# Mutating an antibody Fv against an alphaproteobacterial endonuclease

The starting design was an antibody Fv seated against a mostly helical patch of an endonuclease from Alphaproteobacteria. All structures and changes in binding described here came from computation, with nothing measured at the bench.

Target sequence: MPIERNPCVYILASEPFGTLYIGVTSDLPKRLWQHREGTVPGFTSRYGVQRLVRYELFGTMELAIAREKQLKRWHREWKINLIQSENPDWHDLAPGLGLPPLAPRTRRNGP

Starting Fv: VH: QVQLQQSRAELARPGASVKMSCKASGYTFKSYPMQWVKQRPGQALEWIGYINPYSGKAKNNQKFKDKATLTADKSSSTAYMQLSSLTSDDSAVYYCARQGNGLDYWGQGTTLTVSS VL: DIVLTQSPAILSVTPGDSVSLSCRASQSVGTNLHWYQQRSHESPRLLITYATILQSGIPSRFSGNGSGTDFTLNINSVETEDFGMYFCQQDYDLLLTFGGGTKLEIK

Predicted complex (target, then binder):
């Protein structure tokens, strides 16, 4: 179980194989709530990039920031392999951290 | 501590095949691409290809497309490279290296000698 | 394919000299350019990532600069353990390439 105050790198996805967002925080549950409410950053809330598909804990913010920079520079194919390696079905991991399930998304392929 | 342990030196005849291994430890093997590199004596490094160990997807340098086959066994944390239809040009040291920021950890190399 | 051209092919120096090794890419690779050292009979080791970032455990006499197509590895006050081969490598695309190398040898 992650500790609320642990440095952490996380990956959000809009859907399996969808748009990815990589972030770093010292308080993952709080940061996930901020993403859902559109307070930081608004992009993830606007485009539905809210499913927590991976997170990694670190002993220091310096190590977490270094990992975040590494993943941001990785090719998409390598990031997808990383996600699938521990989460092959792209489950939302946020409920395991005490957040409620995401609200159903409005489908974008309508009019 | 990240370590890549490669299989022992190989001696082979022309036309044969060899399969060499790269056993990873000290990190989550299936989460990082594994790169393979060839170096003939006194020459530059030559990229062979990589494998994504969880998905099993590989991408090869076109030069090695029909020469090298890359696979991985997640359960043993081991990457493999098979070289086929060997010729004297395949005599080289072969390295595995982990893809991080650049190739951050390298195996010790496997020497292949192809002679008649 | 992205071709990396290293120069000079051979650089002969005396310990204590400061040197610069060049790597030129045939097209822009942004900062996706890495430098490796290979001593005789050893595996390569990563020195510099992303053109400028010193790898942990590498002495501060090594530094890198450049972006796009022109990159430089600098060694301030060469030490005897620095002699060997130096390679640049790009991972701007999924088809990685290496430079031909520069041999740093004692004069």
């Amino acid at each position: 179980m992650p500790i609320e105050r642990n440095p952490c790198v996380y990956i959000l996805a809009s859907e399996p194989f969808g748009t990815l967002y990589i972030g770093v925080t010292s308080d993952l549950p709080k940061r996930l709530w901020q993403h859902r409410e559109g307070t930081v950053p608004g992009f993830t809330s606007r485009y539905g990039v809210q499913r927590l598909v991976r997170y990694e804990l670190f002993g220091t913010m310096e190590l977490a920031i270094a990992r975040e920079k590494q993943l941001k520079r990785w090719h998409r194919e390598w990031k997808i392999n990383l996600i699938q390696s521990e989460n092959p079905d792209w489950h939302d991991l946020a409920p395991g951290l005490g957040l409620p399930p995401l609200a159903p998304r409005t489908r974008r392929n309508g009019p | 501590q990240v370590q890549l342990q490669q299989s022992r030196a190989e001696l082979a005849r022309p036309g044969a095949s060899v399969k060499m291994s790269c056993k990873a430890s000290g990190y989550t093997f299936k989460s990082y691409p594994m790169q393979w590199v060839k170096q003939r004596p006194g020459q530059a490094l030559e990229w062979i290809g990589y494998i994504n160990p969880y998905s099993g997807k590989a991408k090869n340098n076109q030069k090695f497309k029909d020469k090298a086959t890359l696979t991985a066994d997640k359960s043993s944390s081991t990457a493999y490279m098979q070289l086929s239809s060997l010729t004297s040009d395949d005599s080289a040291v072969y390295y595995c290296a982990r893809q991080g920021n650049g190739l951050d950890y390298w195996g010790q190399g496997t020497t292949l000698t192809v002679s008649s | 394919d992205i071709v990396l051209t290293q120069s000079p092919a051979i650089l002969s120096v005396t310990p204590g000299d400061s040197v610069s090794l060049s790597c030129r890419a045939s097209q822009s690779v942004g900062t996706n350019l890495h430098w490796y050292q290979q001593r005789s009979h050893e595996s390569p080791r990563l020195l510099i990532t992303y053109a400028t970032i010193l790898q942990s455990g590498i002495p501060s006499r090594f530094s890198g600069n450049g972006s796009g197509t022109d990159f430089t590895l600098n060694i301030n006050s060469v030490e005897t353990e620095d002699f060997g081969m130096y390679f640049c490598q790009q991972d701007y695309d999924l088809l990685l390439t290496f430079g031909g190398g520069t041999k740093l040898e004692i004069k």

Numbering runs sequentially along each chain. Antibody residues are labelled VH or VL, and unlabelled residues belong to the target.

VH supplied most of the interface. CDR-H1 reached from R67 and W74 across to S85, CDR-H2 lay along the helix bearing E77, W78 and N81, and CDR-H3 met Q70, W74 and W78. On the other side, VL Y50 rested against R73, while CDR-L3 touched H75 and W78. Each trial was built on, and compared with, the best design up to that point, called the baseline.

## Trial 1: VH Y50G and VL Y50H

VH Y50 hydrogen-bonded to E77 and leaned on W78, while VL Y50 lay against R73. Replacing them with glycine and histidine gave a large predicted loss, and the pair was dropped.

The variant could not be placed reliably on the target, so its contacts were unknown. Glycine removed an entire ring beside W78, a plausible cost, but the two mutations could not be separated.

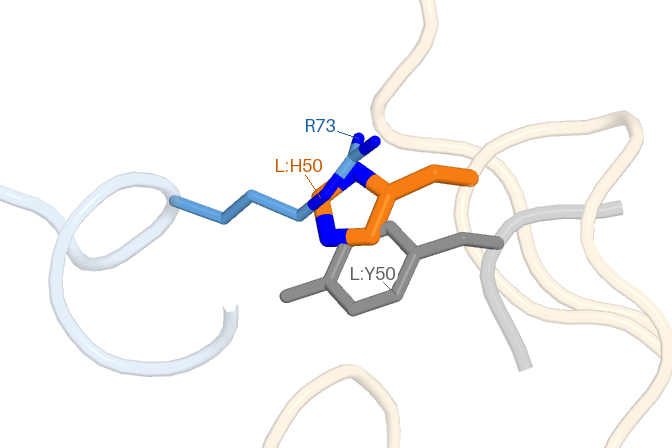
VL Y50H near R73, with the old side chain in gray, the new one in orange and the target's residue in blue. Each close-up shows one of several predicted models, with close polar atoms joined by dashes; only those that persist from model to model count as bonds in the text.

## Trial 2: VH Y54D and VL Y50F

VH Y54 covered Q84 and S85 and hydrogen-bonded to N81 through its backbone; VL Y50 was the neighbor of R73. Together, these mutations were predicted to be strongly deleterious, and the baseline stood.

VL F50 still lay against R73. VH D54 touched only S85, and the backbone bonds from VH positions 54 and 55 to N81 disappeared. The visible damage was in CDR-H2, although a cost from the missing VL hydroxyl could not be excluded.

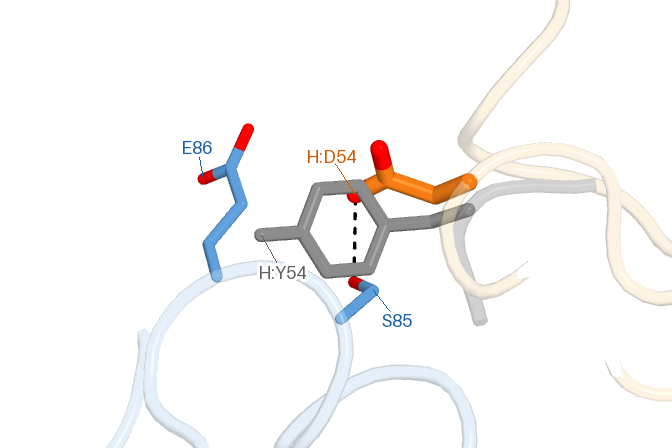
VH Y54D near S85 and E86, with the old binder laid onto the new pose.

## Trial 3: VH Y50A

Here VH Y50, the partner of E77 and W78, was shortened to alanine on its own. The result was a predicted loss, so tyrosine stayed.

Alanine made no lasting contact with the target, and a new backbone hydrogen bond from VL Y92 to H75 did not compensate. A methyl group was presumably too short to cover the broad indole of W78.

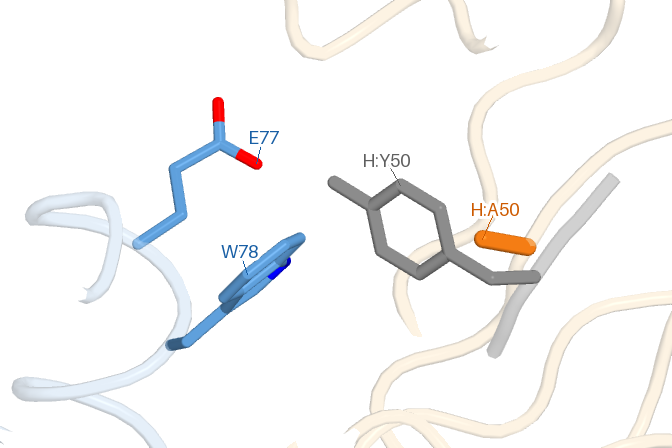
VH Y50A with target residues E77 and W78.

## Trial 4: VL Y50Q and VL L94M

VL Y50 sat against R73, and VL L94 nestled against H75 and W78. The double mutation was predicted to be neutral and was not adopted.

VL Q50 stayed beside R73 and added a hydrogen bond to it, while VL M94 touched H75 and E77 instead of H75 and W78. Either both positions tolerated a flexible replacement, or their effects cancelled.

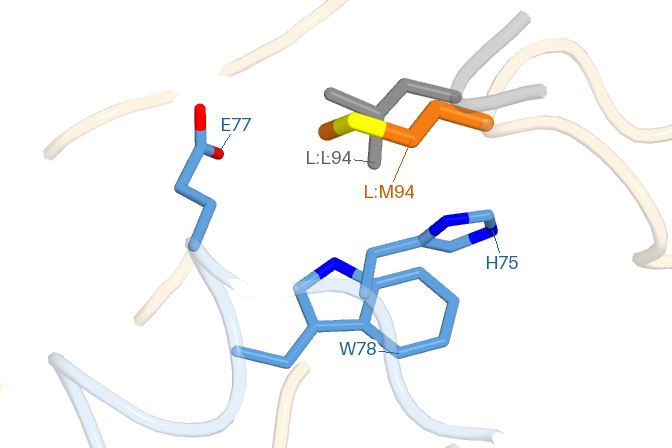
VL L94M with target residues H75, E77 and W78.

## Trial 5: VH S31D and VL T31D

VH S31 hydrogen-bonded to S85, whereas VL T31 had no persistent partner. Aspartate at both positions produced a predicted gain, and this design became the baseline.

VH D31 kept the S85 bond, met L82 and formed a salt bridge with R54. VL D31 paired with R73, and VH K30 picked up a salt bridge to E86. Matching carboxylates to arginines at opposite edges of the site probably explained the gain, though neither mutation was tested alone.

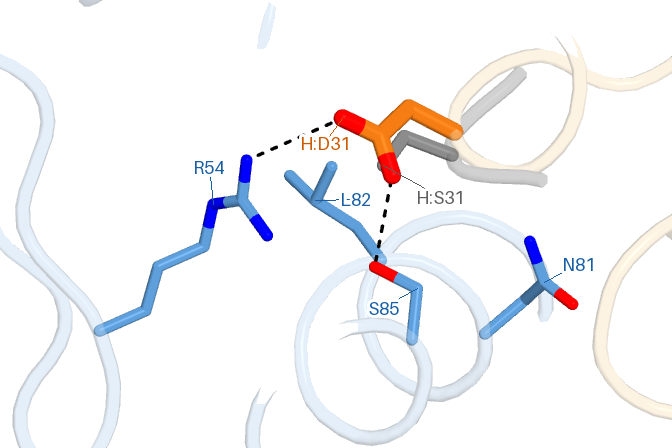
VH S31D with target residues R54, N81, L82 and S85.

## Trial 6: VH Y54W

Tryptophan replaced VH Y54, which lay over Q84 and S85 with its backbone bonded to N81. Predicted binding was essentially unchanged, and the baseline kept tyrosine.

The larger ring preserved the Q84 and S85 contacts and extended to P88, but the backbone bond was lost. Extra surface may have offset that loss, suggesting that either large aromatic suited this spot.

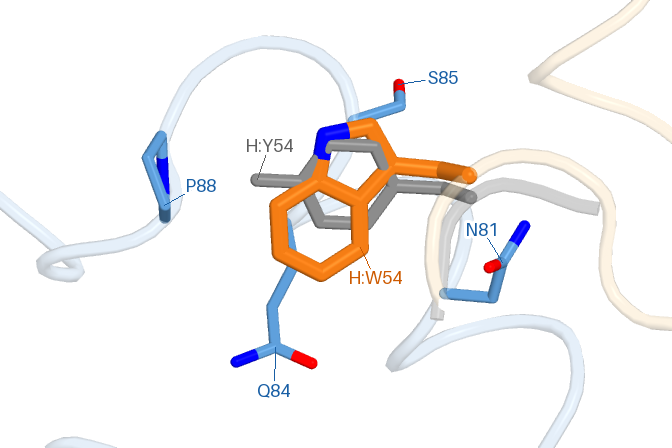
VH Y54W with target residues N81, Q84, S85 and P88.

## Trial 7: VH K30Y

VH K30 formed a salt bridge with E86, lay against S85 and hydrogen-bonded to the S85 backbone, while its own backbone bonded to N81. Tyrosine here was predicted to be deleterious and was discarded.

VH Y30 retained the N81 bond and still touched S85, but the salt bridge and the bond to the S85 backbone were gone. The lysine's charged tip was likely what mattered, since an uncharged ring could not complement E86.

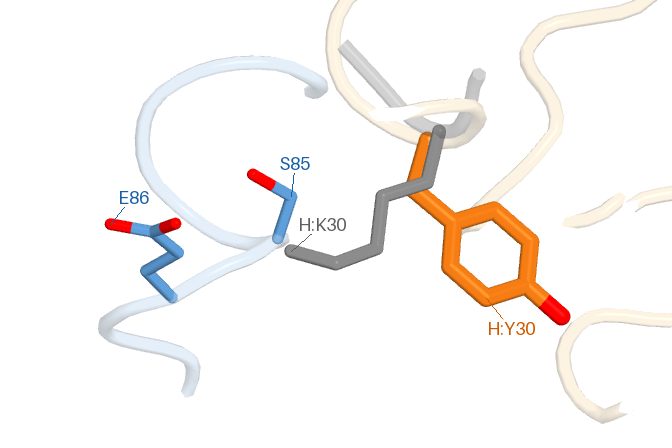
VH K30Y with target residues S85 and E86.

## Trial 8: VL D91Y

VL D91 met the target through a backbone hydrogen bond to H75. Changing it to tyrosine led to a predicted loss, leaving the baseline in place.

The backbone bond survived, and the new ring pressed against H75 and W78. However, VL L94 lost contact with those same residues, and VH Y50 switched its hydrogen bond from E77 to W78. The ring seemed to displace existing contacts in a space that was already well filled.

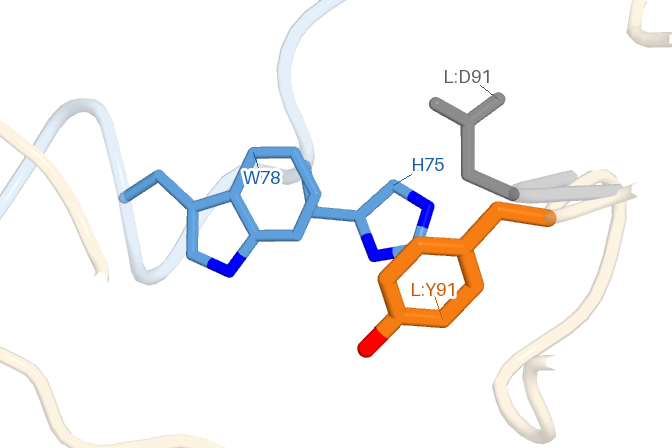
VL D91Y with target residues H75 and W78.

## Trial 9: VH Y54D

This mutation from trial 2 was now made alone on the newer baseline, again removing the ring over Q84 and S85. It was predicted to be deleterious and was not kept.

As before, aspartate touched only S85, and VH positions 54 and 55 lost their backbone bonds to N81. Since tryptophan had been tolerated, a broad side chain probably helped seat this loop in a way that a short, charged one could not.

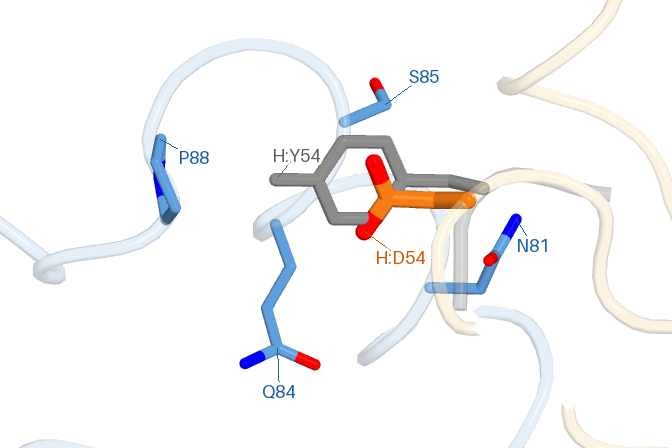
VH Y54D with target residues N81, Q84, S85 and P88.

## Trial 10: VL D31W and VL D93L

VL D31 held the salt bridge to R73, while VL D93 only grazed H75. Swapping both acids for hydrophobic residues brought a large predicted loss, and both aspartates stayed.

No trustworthy bound arrangement emerged. Tryptophan could not have maintained the salt bridge, but how much that, its bulk or VL L93 contributed was unresolved.

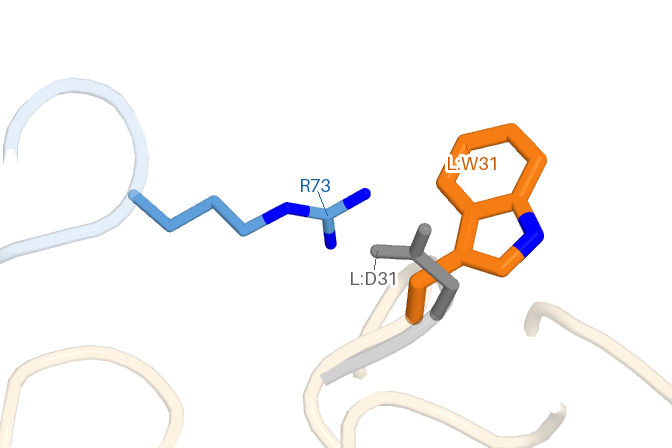
VL D31W near R73, with the variant laid onto the earlier design's pose.

## Trial 11: VH D31H and VL L94R

VH D31 paired with R54, touched L82 and bonded to S85; VL L94 by now contacted E77 as well as H75 and W78. The combination was predicted to be deleterious, so the baseline held.

VH H31 kept the L82 and S85 contacts and added a hydrogen bond to E86, but no longer paired with R54. VL R94 gained a salt bridge to E77 and left W78. The new polar contacts apparently did not repay those given up, though either mutation could have been responsible.

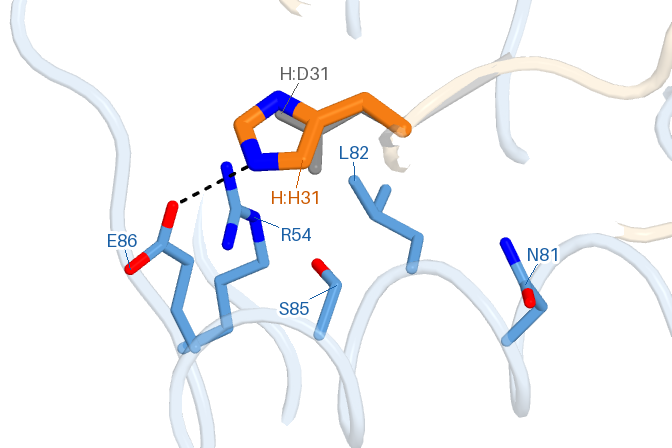
VH D31H with target residues R54, N81, L82, S85 and E86.

## Trial 12: VH N52R

Arginine replaced VH N52, a small polar residue tucked against N81. The predicted loss was large, and the mutation was rejected.

VH R52 touched E77 and N81 but formed no salt bridge with the glutamate. VH Y54 reached P88, and VH S55 lost its backbone bond to N81. A long side chain with an unpaired charge may have crowded CDR-H2 against the helix.

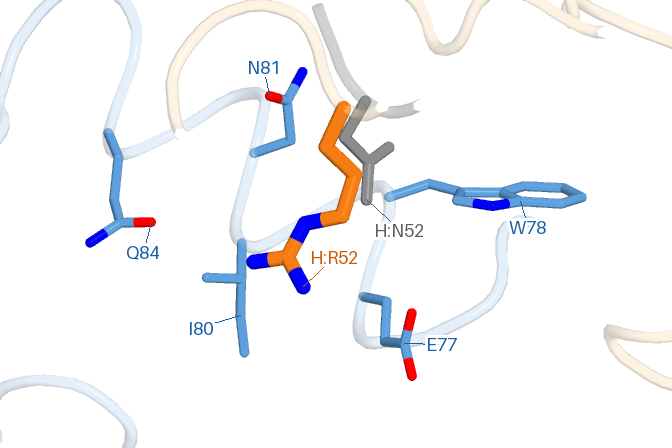
VH N52R with target residues E77, W78, I80, N81 and Q84.

## Trial 13: VH N52L

The same asparagine beside N81 was next changed to leucine. This was predicted to be beneficial, and VH L52 joined the baseline.

Leucine also touched E77 and N81, but the VH S55 bond survived and VH Y50 gained a hydrogen bond to W78. Because arginine had reached the same two residues, reach alone was not the explanation. A compact, nonpolar side chain probably filled the space without burying a charge or disturbing the loop.

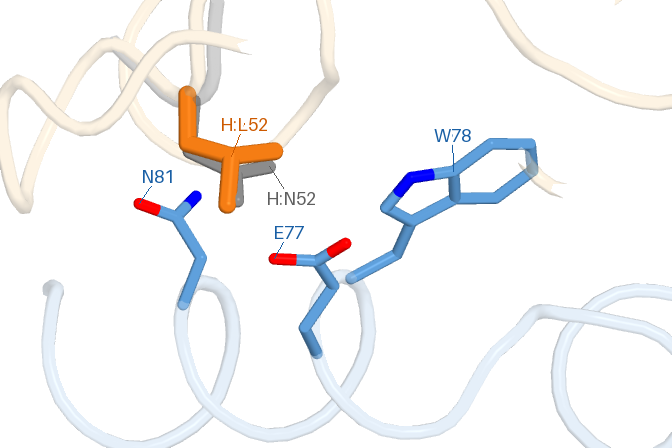
VH N52L with target residues E77, W78 and N81.

## Trial 14: VH P53A and VL Q55R

VH P53 only brushed N81, and VL Q55 had no regular contact with the target. The pair came out neutral in the prediction and was left behind.

VH A53 remained just as marginal, and VL R55 found no partner. Both positions seemed too peripheral for these changes to matter.

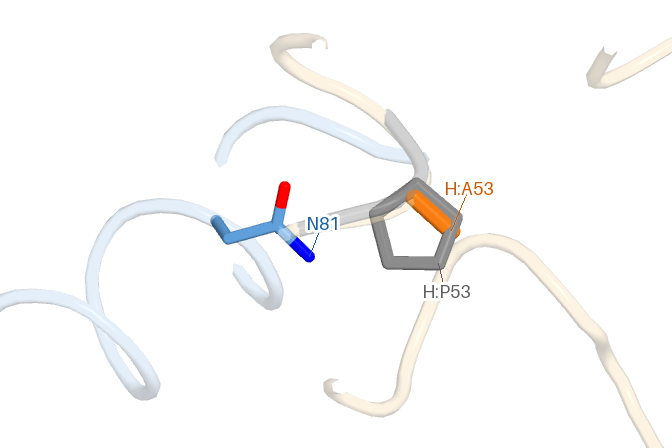
VH P53A with target residue N81.

## Trial 15: VL T52S

VL T52 in CDR-L2 made no sustained contact with the target. Serine was predicted to be neutral, and threonine was retained.

Serine did not engage the target either, so removing a methyl group here presumably left the interface undisturbed.

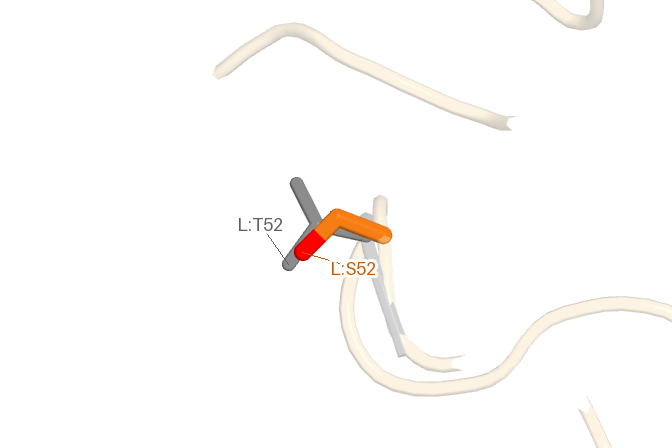
VL T52S, with no target residue close enough to be drawn.

## Trial 16: VH Y50F and VL L94M

VH Y50 lay against W78 and hydrogen-bonded to both E77 and W78, while VL L94 touched H75, E77 and W78. With phenylalanine and methionine in their places, the predicted effect was neutral and the baseline was unchanged.

VH F50 lost the hydrogen bonds but stayed against W78. VL M94 preserved leucine's contacts, and VL D93 gained a backbone bond to H75. Set beside the alanine result, this suggested that the ring at VH position 50 mattered more than its hydroxyl, although compensation from VL was possible.

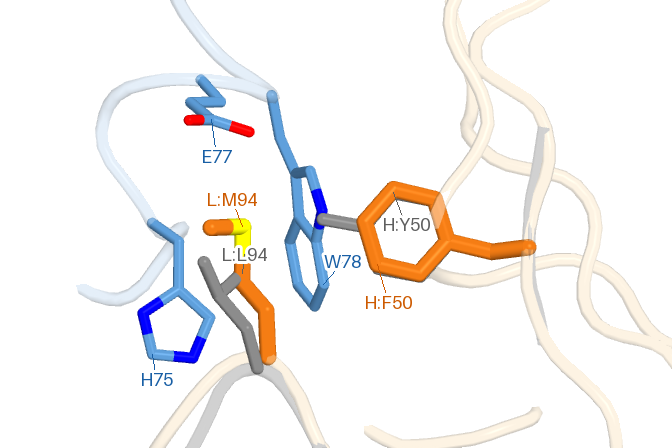
VL L94M and VH Y50F with target residues H75, E77 and W78.

## Trial 17: VH Y32F and VH P33Y

VH Y32 hydrogen-bonded to R67 and rested on W74, and VH P33 fitted against W74 and W78. Mutating both gave a predicted loss, and neither change was kept.

VH F32 lost the R67 bond and only skimmed R67, Q70 and W74. VH Y33 still touched both tryptophans and bonded to the W78 backbone, but its neighbors shifted. VH K30 lost its N81 bond and its close fit against S85, and approached the like-charged R54. VH D31 left L82 while gaining a backbone bond to R67. The missing hydroxyl, the added bulk or both may have unsettled CDR-H1.

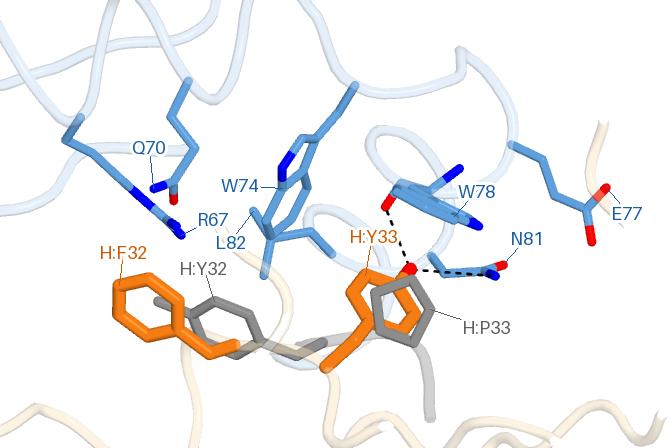
VH P33Y and VH Y32F with target residues R67, Q70, W74, E77, W78, N81 and L82.

## The final design

The best design came from trial 13 and carried VH S31D, VH N52L and VL T31D. It showed a large predicted gain over the start, with a confidently modelled interface.

Final Fv: VH: QVQLQQSRAELARPGASVKMSCKASGYTFKDYPMQWVKQRPGQALEWIGYILPYSGKAKNNQKFKDKATLTADKSSSTAYMQLSSLTSDDSAVYYCARQGNGLDYWGQGTTLTVSS VL: DIVLTQSPAILSVTPGDSVSLSCRASQSVGDNLHWYQQRSHESPRLLITYATILQSGIPSRFSGNGSGTDFTLNINSVETEDFGMYFCQQDYDLLLTFGGGTKLEIK

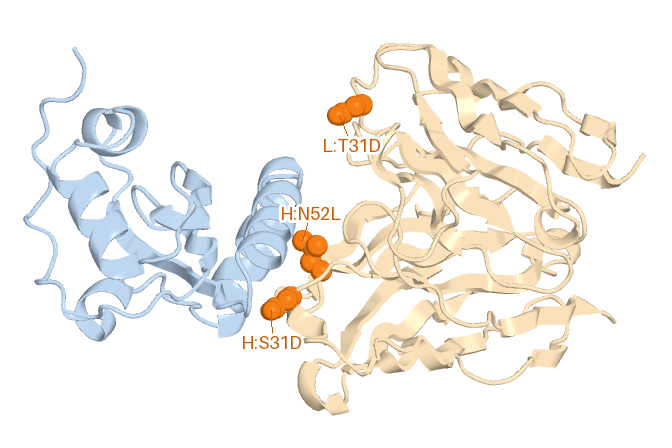
The whole final complex, with the target in pale blue, the binder in pale orange and the side chains that differ from the start as orange spheres.

## What this target wants from a binder

The predictions favored charge matching around the rim. That meant aspartate at VH 31 for R54 and at VL 31 for R73, supported as a pair, plus lysine at VH 30 for E86. VH D31 also sat near the acidic E56 and E86, so further negative charge there might be unwelcome.

Toward the center, they favored a close fit around W74, W78 and N81: an aromatic at VH 50, a compact hydrophobe such as leucine at VH 52, and leucine or methionine at VL 94. VH 54 suited a large aromatic over Q84 and S85, and VH Y32 and VH P33 were best left together. The CDR-H3 contacts with Q70, W74 and W78 persisted but were never probed.

The changes to avoid, by these predictions, were shrinking VH 50, putting aspartate at VH 54 or arginine at VH 52, crowding VL 91 with a ring, and giving up the rim's salt bridges. An added contact was a poor guide to predicted binding when it displaced others already in place.